The target is a Vibrio protein containing a 6-phosphogluconate dehydrogenase NADP-binding domain, and the sequence here may be only one domain of it. The site combines a helix face with neighbouring loops and strands.

Target sequence: MAKISRLALIGFGLTAQNMLRLGVNQAERVITAFDPNTLHDDSCKTQLERFISSGVQGCFSVADAINSAHLILLSDAERDLTPWLEELVPQLKPGQMVADLRSGSVDKARLQQEVESQQAAFIDGEIDIHHDHLVIRSTQHTRLLEIFKSLDIRTAHLDLNHAS

Starting binder, a nanobody: EVQLLESGGGEVQPGGSLRLSCAASGFTASDYFMSWYRQAPGKQREWVSTITPKGLTFYAESVKGRFTISRDNAKNTLYLQMSSLRAEDTAVYYCAKSETFTAGPGPGADVYWGQGTLVTVKP

This is the structural model for those sequences.
Amino acid sequence: MAKISRLALIGFGLTAQNMLRLGVNQAERVITAFDPNTLHDDSCKTQLERFISSGVQGCFSVADAINSAHLILLSDAERDLTPWLEELVPQLKPGQMVADLRSGSVDKARLQQEVESQQAAFIDGEIDIHHDHLVIRSTQHTRLLEIFKSLDIRTAHLDLNHAS
Amino acid sequence: EVQLLESGGGEVQPGGSLRLSCAASGFTASDYFMSWYRQAPGKQREWVSTITPKGLTFYAESVKGRFTISRDNAKNTLYLQMSSLRAEDTAVYYCAKSETFTAGPGPGADVYWGQGTLVTVKP
């Protein structure tokens, strides 16, 4: 897989921050992020400071975040993203990829159907953060590993579990 | 046509002060994220400061407490007041316009750049 030059993070909490800390090479690539906290006066400044400390371009809409993005990641299960995903899906274009790595009881089947109806790719997985490494579960293990290599995530911090 | 014209660079002694200006034309600066970046010889361009459309200001840790970003909406002009200058502040300083909040070491997406103004802090 070619290097991913434009990455969008939708829902920017601790999981997203830790993925960047654990080795995503930010040089020569654009990383955008959107988080609903930017839309509320009581959380906006703190959320923008998180974008700054993580080295990403913060956006005030999903449309701006995903514009021309090759890969769109969802990682933070504590974010209720439902209204934002409803806004996001109609703006997807063929060639874009959505990786939904939120863990827990998140129902992803409808989102997968909607994403694929826009002729975009969908990857279903779960990601959890341990202090020094990521734990990922997916039936698409090989494809996820290729994506993480293209993001320069250090493999020593990534333990993949195969679901069966 | 969008234009960003920086001025105010020059040579200064350590501990000195300068004010950089960026005159914007072709758009209303207060509708966008306006930023200063800098690039030292042999280094990547780095983010310095941003002011949001709502007037919130943010600074890189290396300049916090020494630099102040501001905007004069009547003149459509962005400023960077620099004080307590150090040798490591020597760089070409760029004004930037963006529709997105931009910070970080990589190239900004959808950022319009000015031509830059040189700041030299003497050893």

Numbering runs sequentially along each chain, not by an antibody scheme. Every structure and outcome here is a model's prediction, untested by experiment.

At the start, the binder's W47, F58, F101 and A103 gather around I52 on the target helix, with F58 and F101 also covering target L48. Binder F33 rests on target F60, and binder K54 forms a salt bridge with target D41. Each round mutates the working design, the best one so far.

## Round 1: Positions 56 and 103

What does L56->V + A103->M do to the binder? The pair ranks worse and is dropped. In CDR2, L56 only grazes target C44, while A103 in CDR3 sits against target I52. The variant cannot be placed reliably on the target, so its contacts are unknown. Methionine may crowd a spot suited to alanine, but either mutation could be responsible.

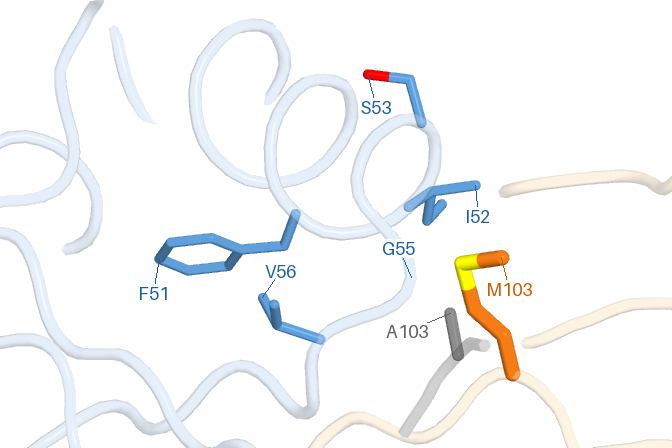
A103->M near target F51, I52, G55 and V56, with the old side chain gray, the new one orange and target residues blue. Each close-up shows one of several predicted models, with close polar atoms joined by dashes; a bond that most other predictions lack is treated as absent in the text.

## Round 2: Position 58

How does F58->Q fare in CDR2? Predicted binding is weaker, so F58 stays. Its ring lies across target K45, L48, E49 and I52. Glutamine yields no dependable arrangement to inspect, but a polar amide is probably a poor cover for the helix's exposed leucine and isoleucine.

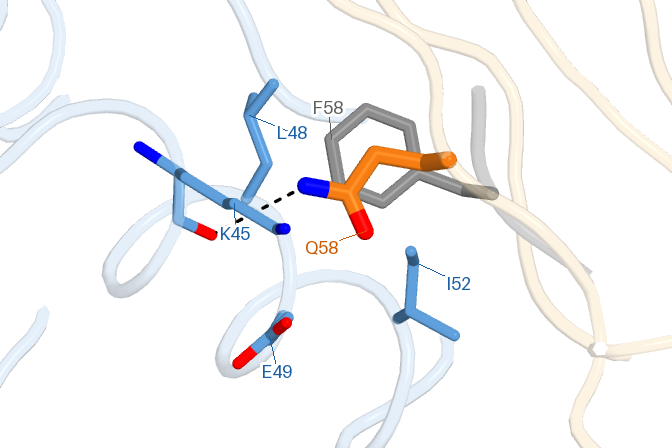
F58->Q beside target K45, L48, E49 and I52.

## Round 3: Positions 100 and 102

What about T100->L + T102->P in CDR3? This is predicted to be helpful, and both join the working design. Where threonine meets target C59 and D64, leucine lies against T32 and Q57. Proline only brushes target I52 and Q57, loosening T102's contact with the latter, and binder A103 shifts from target I52 to V56. Leucine may bury more surface and proline may stiffen the loop, but their contributions cannot be separated here.

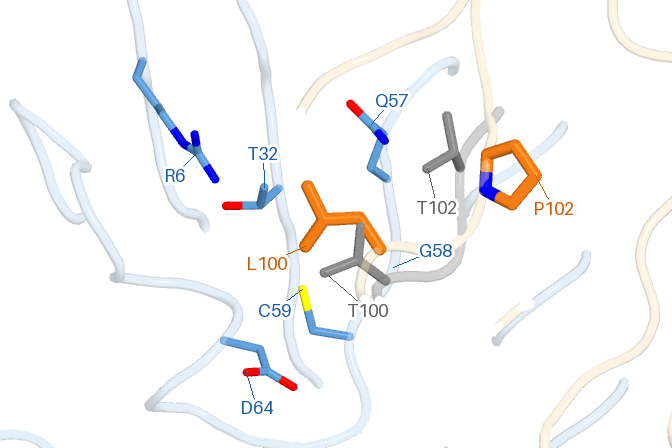
T100->L + T102->P with target T32, Q57, C59 and D64.

## Round 4: Positions 53 and 54

Which way does P53->D + K54->N move the design? It ranks far worse and is set aside. Beforehand, binder P53 leans on target F60 and binder K54 pairs with target D41; afterwards, the model finds no convincing fit. Removing a positive charge while adding a negative one near an aspartate is a plausible cause.

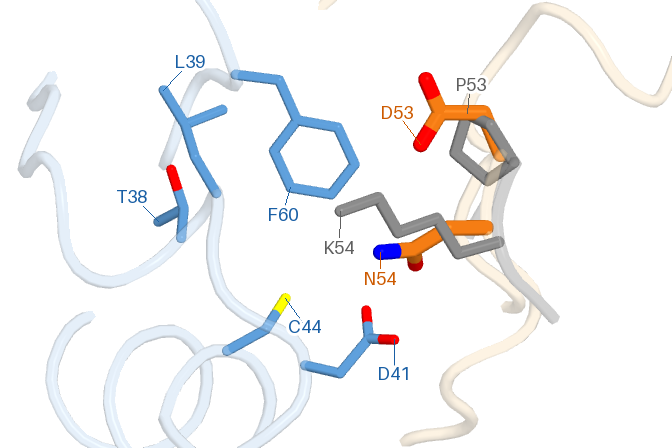
P53->D + K54->N, overlaid on the earlier design's pose, near target T38, D41, C44 and F60.

## Round 5: Positions 54 and 103

And if the mutations are K54->Y + A103->G? Predicted binding is much weaker, and neither is kept. Tyrosine cannot reproduce the salt bridge to target D41, and glycine lacks the methyl group of A103, which now sits along target G55, V56 and Q57. Glycine also makes loops more flexible. Any of these could matter, since the variant's placement is uncertain.

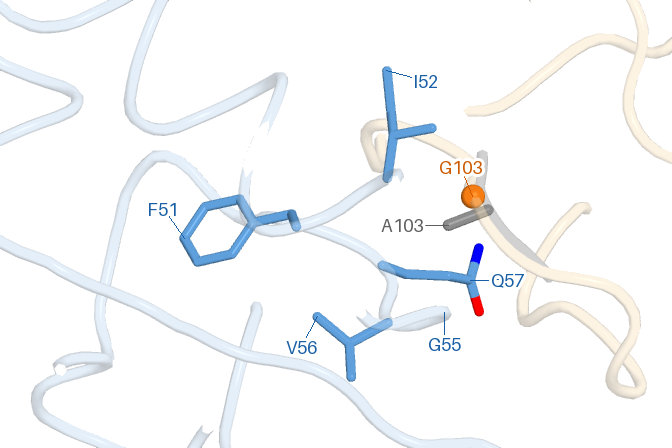
A103->G beside target G55, V56 and Q57.

## Round 6: Position 100

What follows from L100->S alone? It is predicted to be very harmful, so leucine remains. L100 nestles against target T32 and Q57, whereas the serine variant has no well-defined position on the target. This single mutation suggests that a small polar side chain cannot replace leucine's nonpolar bulk.

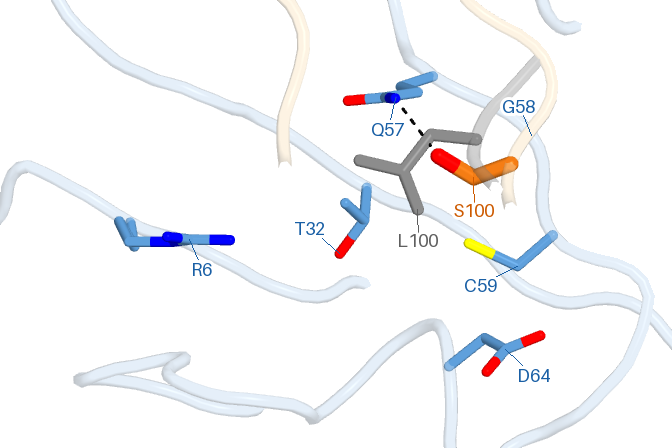
L100->S among target T32, Q57, C59 and D64.

## Round 7: Positions 100 and 108

Where would you place L100->Q + G108->N? It ranks worse, leaving the working design unchanged. Q100 touches target C59 instead of T32 and Q57. N108 presses against target Q57 and hydrogen-bonds to it, where glycine hardly reaches. Binder P107 gains target E28 and R29, and binder A103 slips from target V56 back to I52. The new contacts may simply fail to repay the loss of leucine: an added hydrogen bond does not guarantee a better design.

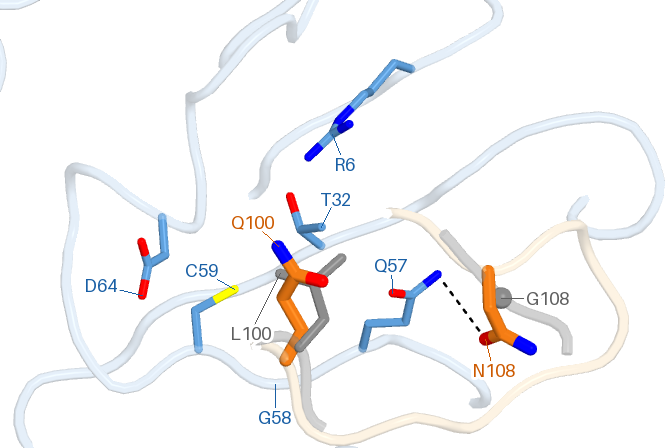
L100->Q + G108->N with target T32, Q57 and C59.

## Round 8: Positions 101 and 104

How does CDR3 respond to F101->L + G104->R? The pair is predicted to boost binding and is carried forward. Like phenylalanine, leucine fits against target L48, I52 and G58 and makes a backbone-to-backbone hydrogen bond with G58. Arginine lies along target Q57, whereas glycine only skims G55. Binder F33 and L100 both gain target C59, although binder A103 loses target V56. The benefit could come from arginine's reach, a closer fit around the smaller leucine, or both.

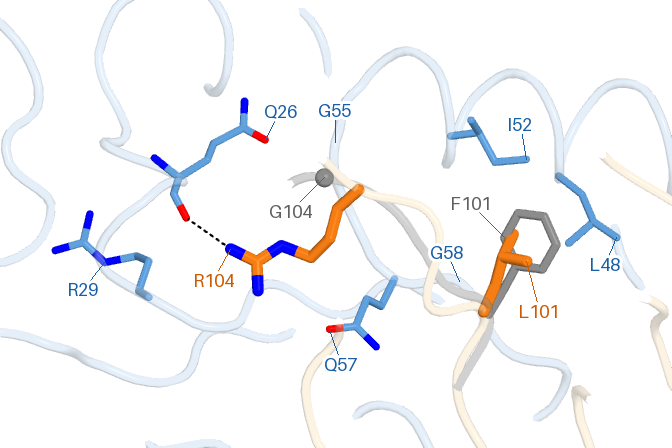
F101->L + G104->R with target L48, I52, G55, Q57 and G58.

## Round 9: Position 53

What happens with P53->S in CDR2? Predicted binding is stronger, and serine is adopted. It makes only glancing contact with target F60, on which proline rests, but neighbouring binder K54 now settles against target C44. Releasing proline's backbone constraint may let the loop seat its neighbour better.

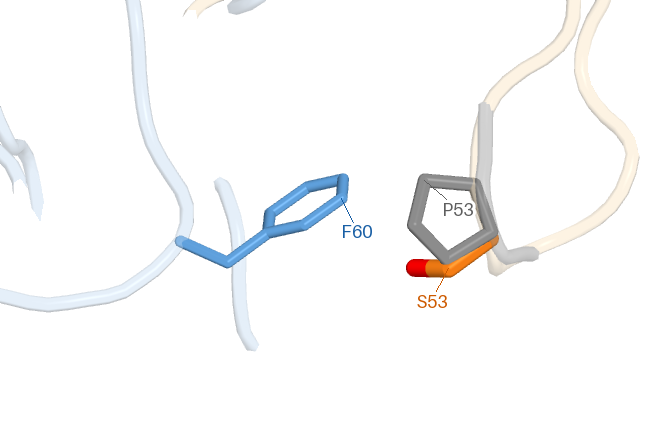
P53->S next to target F60.

## Round 10: Position 101

What would you expect of L101->V? It ranks far worse, and L101 is retained. Leucine spans target L48, I52 and G58, while the valine variant cannot be positioned with confidence. Both are hydrophobic, so shape is the likelier explanation. Unlike leucine and phenylalanine, valine is short and branches right beside the backbone, so it may miss the helix or disturb the hydrogen bond to target G58.

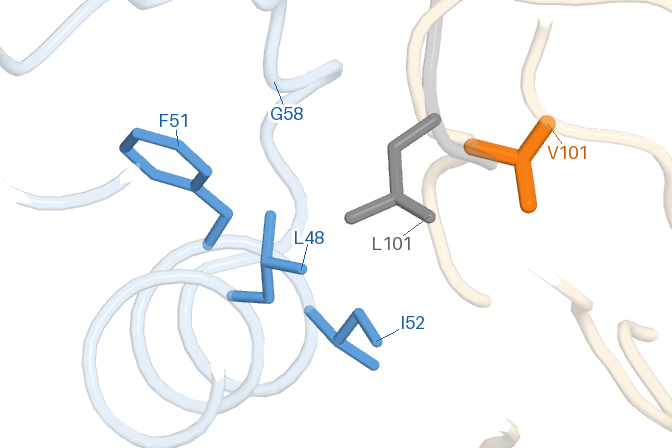
L101->V facing target L48, F51, I52 and G58.

## Round 11: Positions 101 and 103

How about L101->Q + A103->H? This is predicted to diminish binding sharply, and both are discarded. No trustworthy complex emerges. Glutamine would bring a polar group to target L48 and I52, and histidine might overfill alanine's place along target G55, V56 and Q57, but neither effect is isolated.

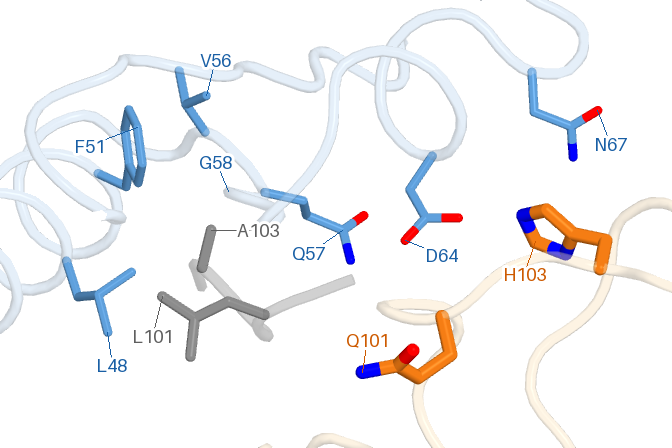
L101->Q + A103->H, overlaid on the earlier design's pose, near target L48, F51, V56, Q57 and G58.

## Round 12: Positions 99 and 104

What comes of E99->V + R104->K? The design ranks better and keeps both. E99 holds a negative charge close to target D64; valine preserves the contact without the charge. R104 by now hydrogen-bonds to the backbone of target Q26, while lysine bonds to the backbones of Q26 and R29 and rests on Q26 and G55. Relief of repulsion and a better-placed positive group are both reasonable explanations.

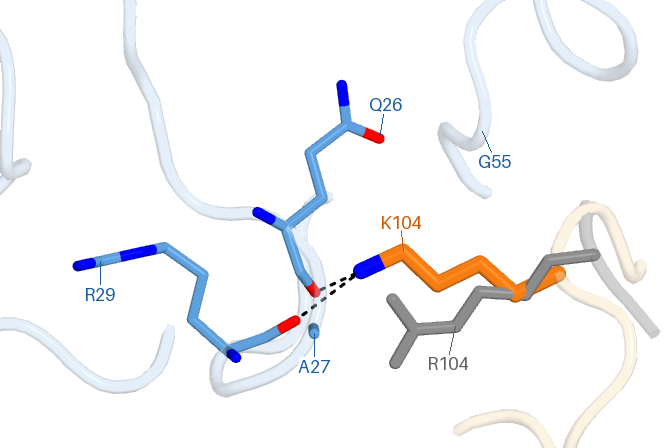
R104->K near target Q26, A27, R29 and G55.

## Round 13: Position 102

How does P102->R compare with the working design? Predicted binding is far weaker, so proline stays. Proline scarcely meets target I52 and Q57, and arginine makes fuller contact with Q57. Yet binder A103 loses target G55 and V56, and binder A109 loses target V30. Proline's value probably lies in shaping CDR3 so that other residues reach the surface.

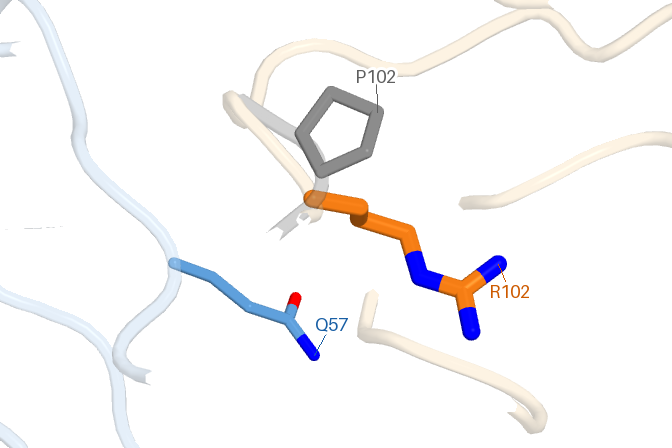
P102->R beside target Q57.

## Round 14: Positions 103 and 108

What is the effect of A103->L + G108->E? It is predicted to be harmful and is not kept. Leucine adds target Q57 to alanine's contacts with G55 and V56, and glutamate also leans on Q57, which glycine merely grazes. However, binder K104 loses its hydrogen bond to the backbone of target Q26. The extra bulk may nudge the loop out of position.

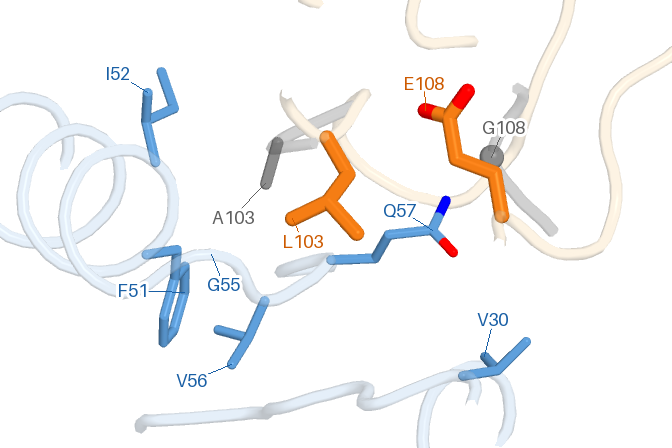
A103->L + G108->E with target V30, G55, V56 and Q57.

## Round 15: Positions 58 and 99

Where does F58->P + V99->M land? It ranks worse, and the working design stands. Methionine touches target D64 as valine does, but proline covers only target I52, where phenylalanine also covers L48. Binder L56 gains target L48, and binder L101 gains target F51. Meanwhile, binder K54 loses a hydrogen bond to the backbone of target T38, and binder L100 and A103 lose target C59 and V56, respectively. Losing the ring is a likely cause, consistent with round 2, though methionine may contribute.

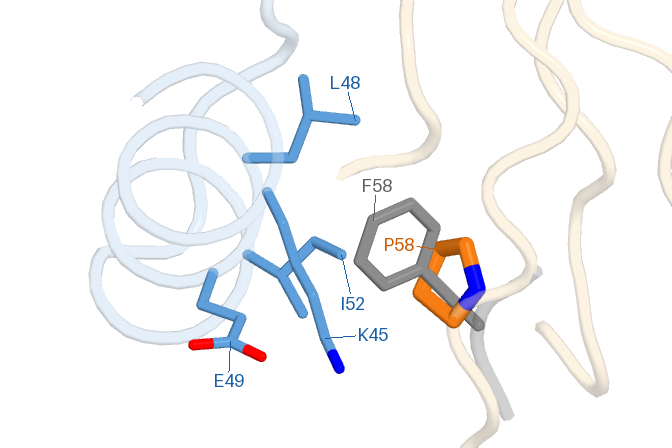
F58->P beside target K45, L48, E49 and I52.

## The resulting design

The best design comes from round 12 and ranks far better than the start. It carries P53->S + E99->V + T100->L + F101->L + T102->P + G104->K, and its interface is predicted with confidence.

Final sequence: EVQLLESGGGEVQPGGSLRLSCAASGFTASDYFMSWYRQAPGKQREWVSTITSKGLTFYAESVKGRFTISRDNAKNTLYLQMSSLRAEDTAVYYCAKSVLLPAKPGPGADVYWGQGTLVTVKP

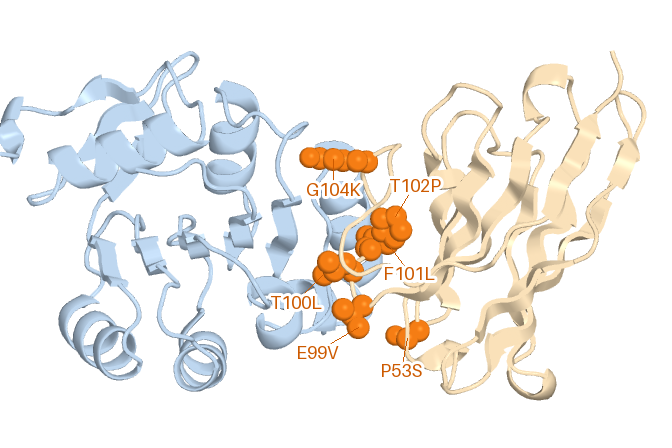
The whole final complex, with the target pale blue, the binder pale orange and side chains that differ from the start as orange spheres.

So what does this target want from a binder? The predictions favor a hydrophobic centre: binder F58 and L101 over target L48 and I52, a backbone hydrogen bond to target G58, and binder L100 against target T32, Q57 and C59. Beside it, binder F33 and T52 cover target F60.

Around that centre, they favor lysines at binder 54 and 104, reaching the target backbone at T38 and at Q26 and R29, respectively. They also favor serine over proline at binder 53, and proline over arginine at 102. The best design places uncharged V99 by target D64 and pairs its D110 with target R6, though neither feature is tested alone.

In the binder, the predictions argue against losing the ring at 58, polar side chains at 100, and valine at 101. Glutamine at 101 and replacements for K54, A103 or G108 also look best avoided, with less certainty because each appears only alongside another mutation.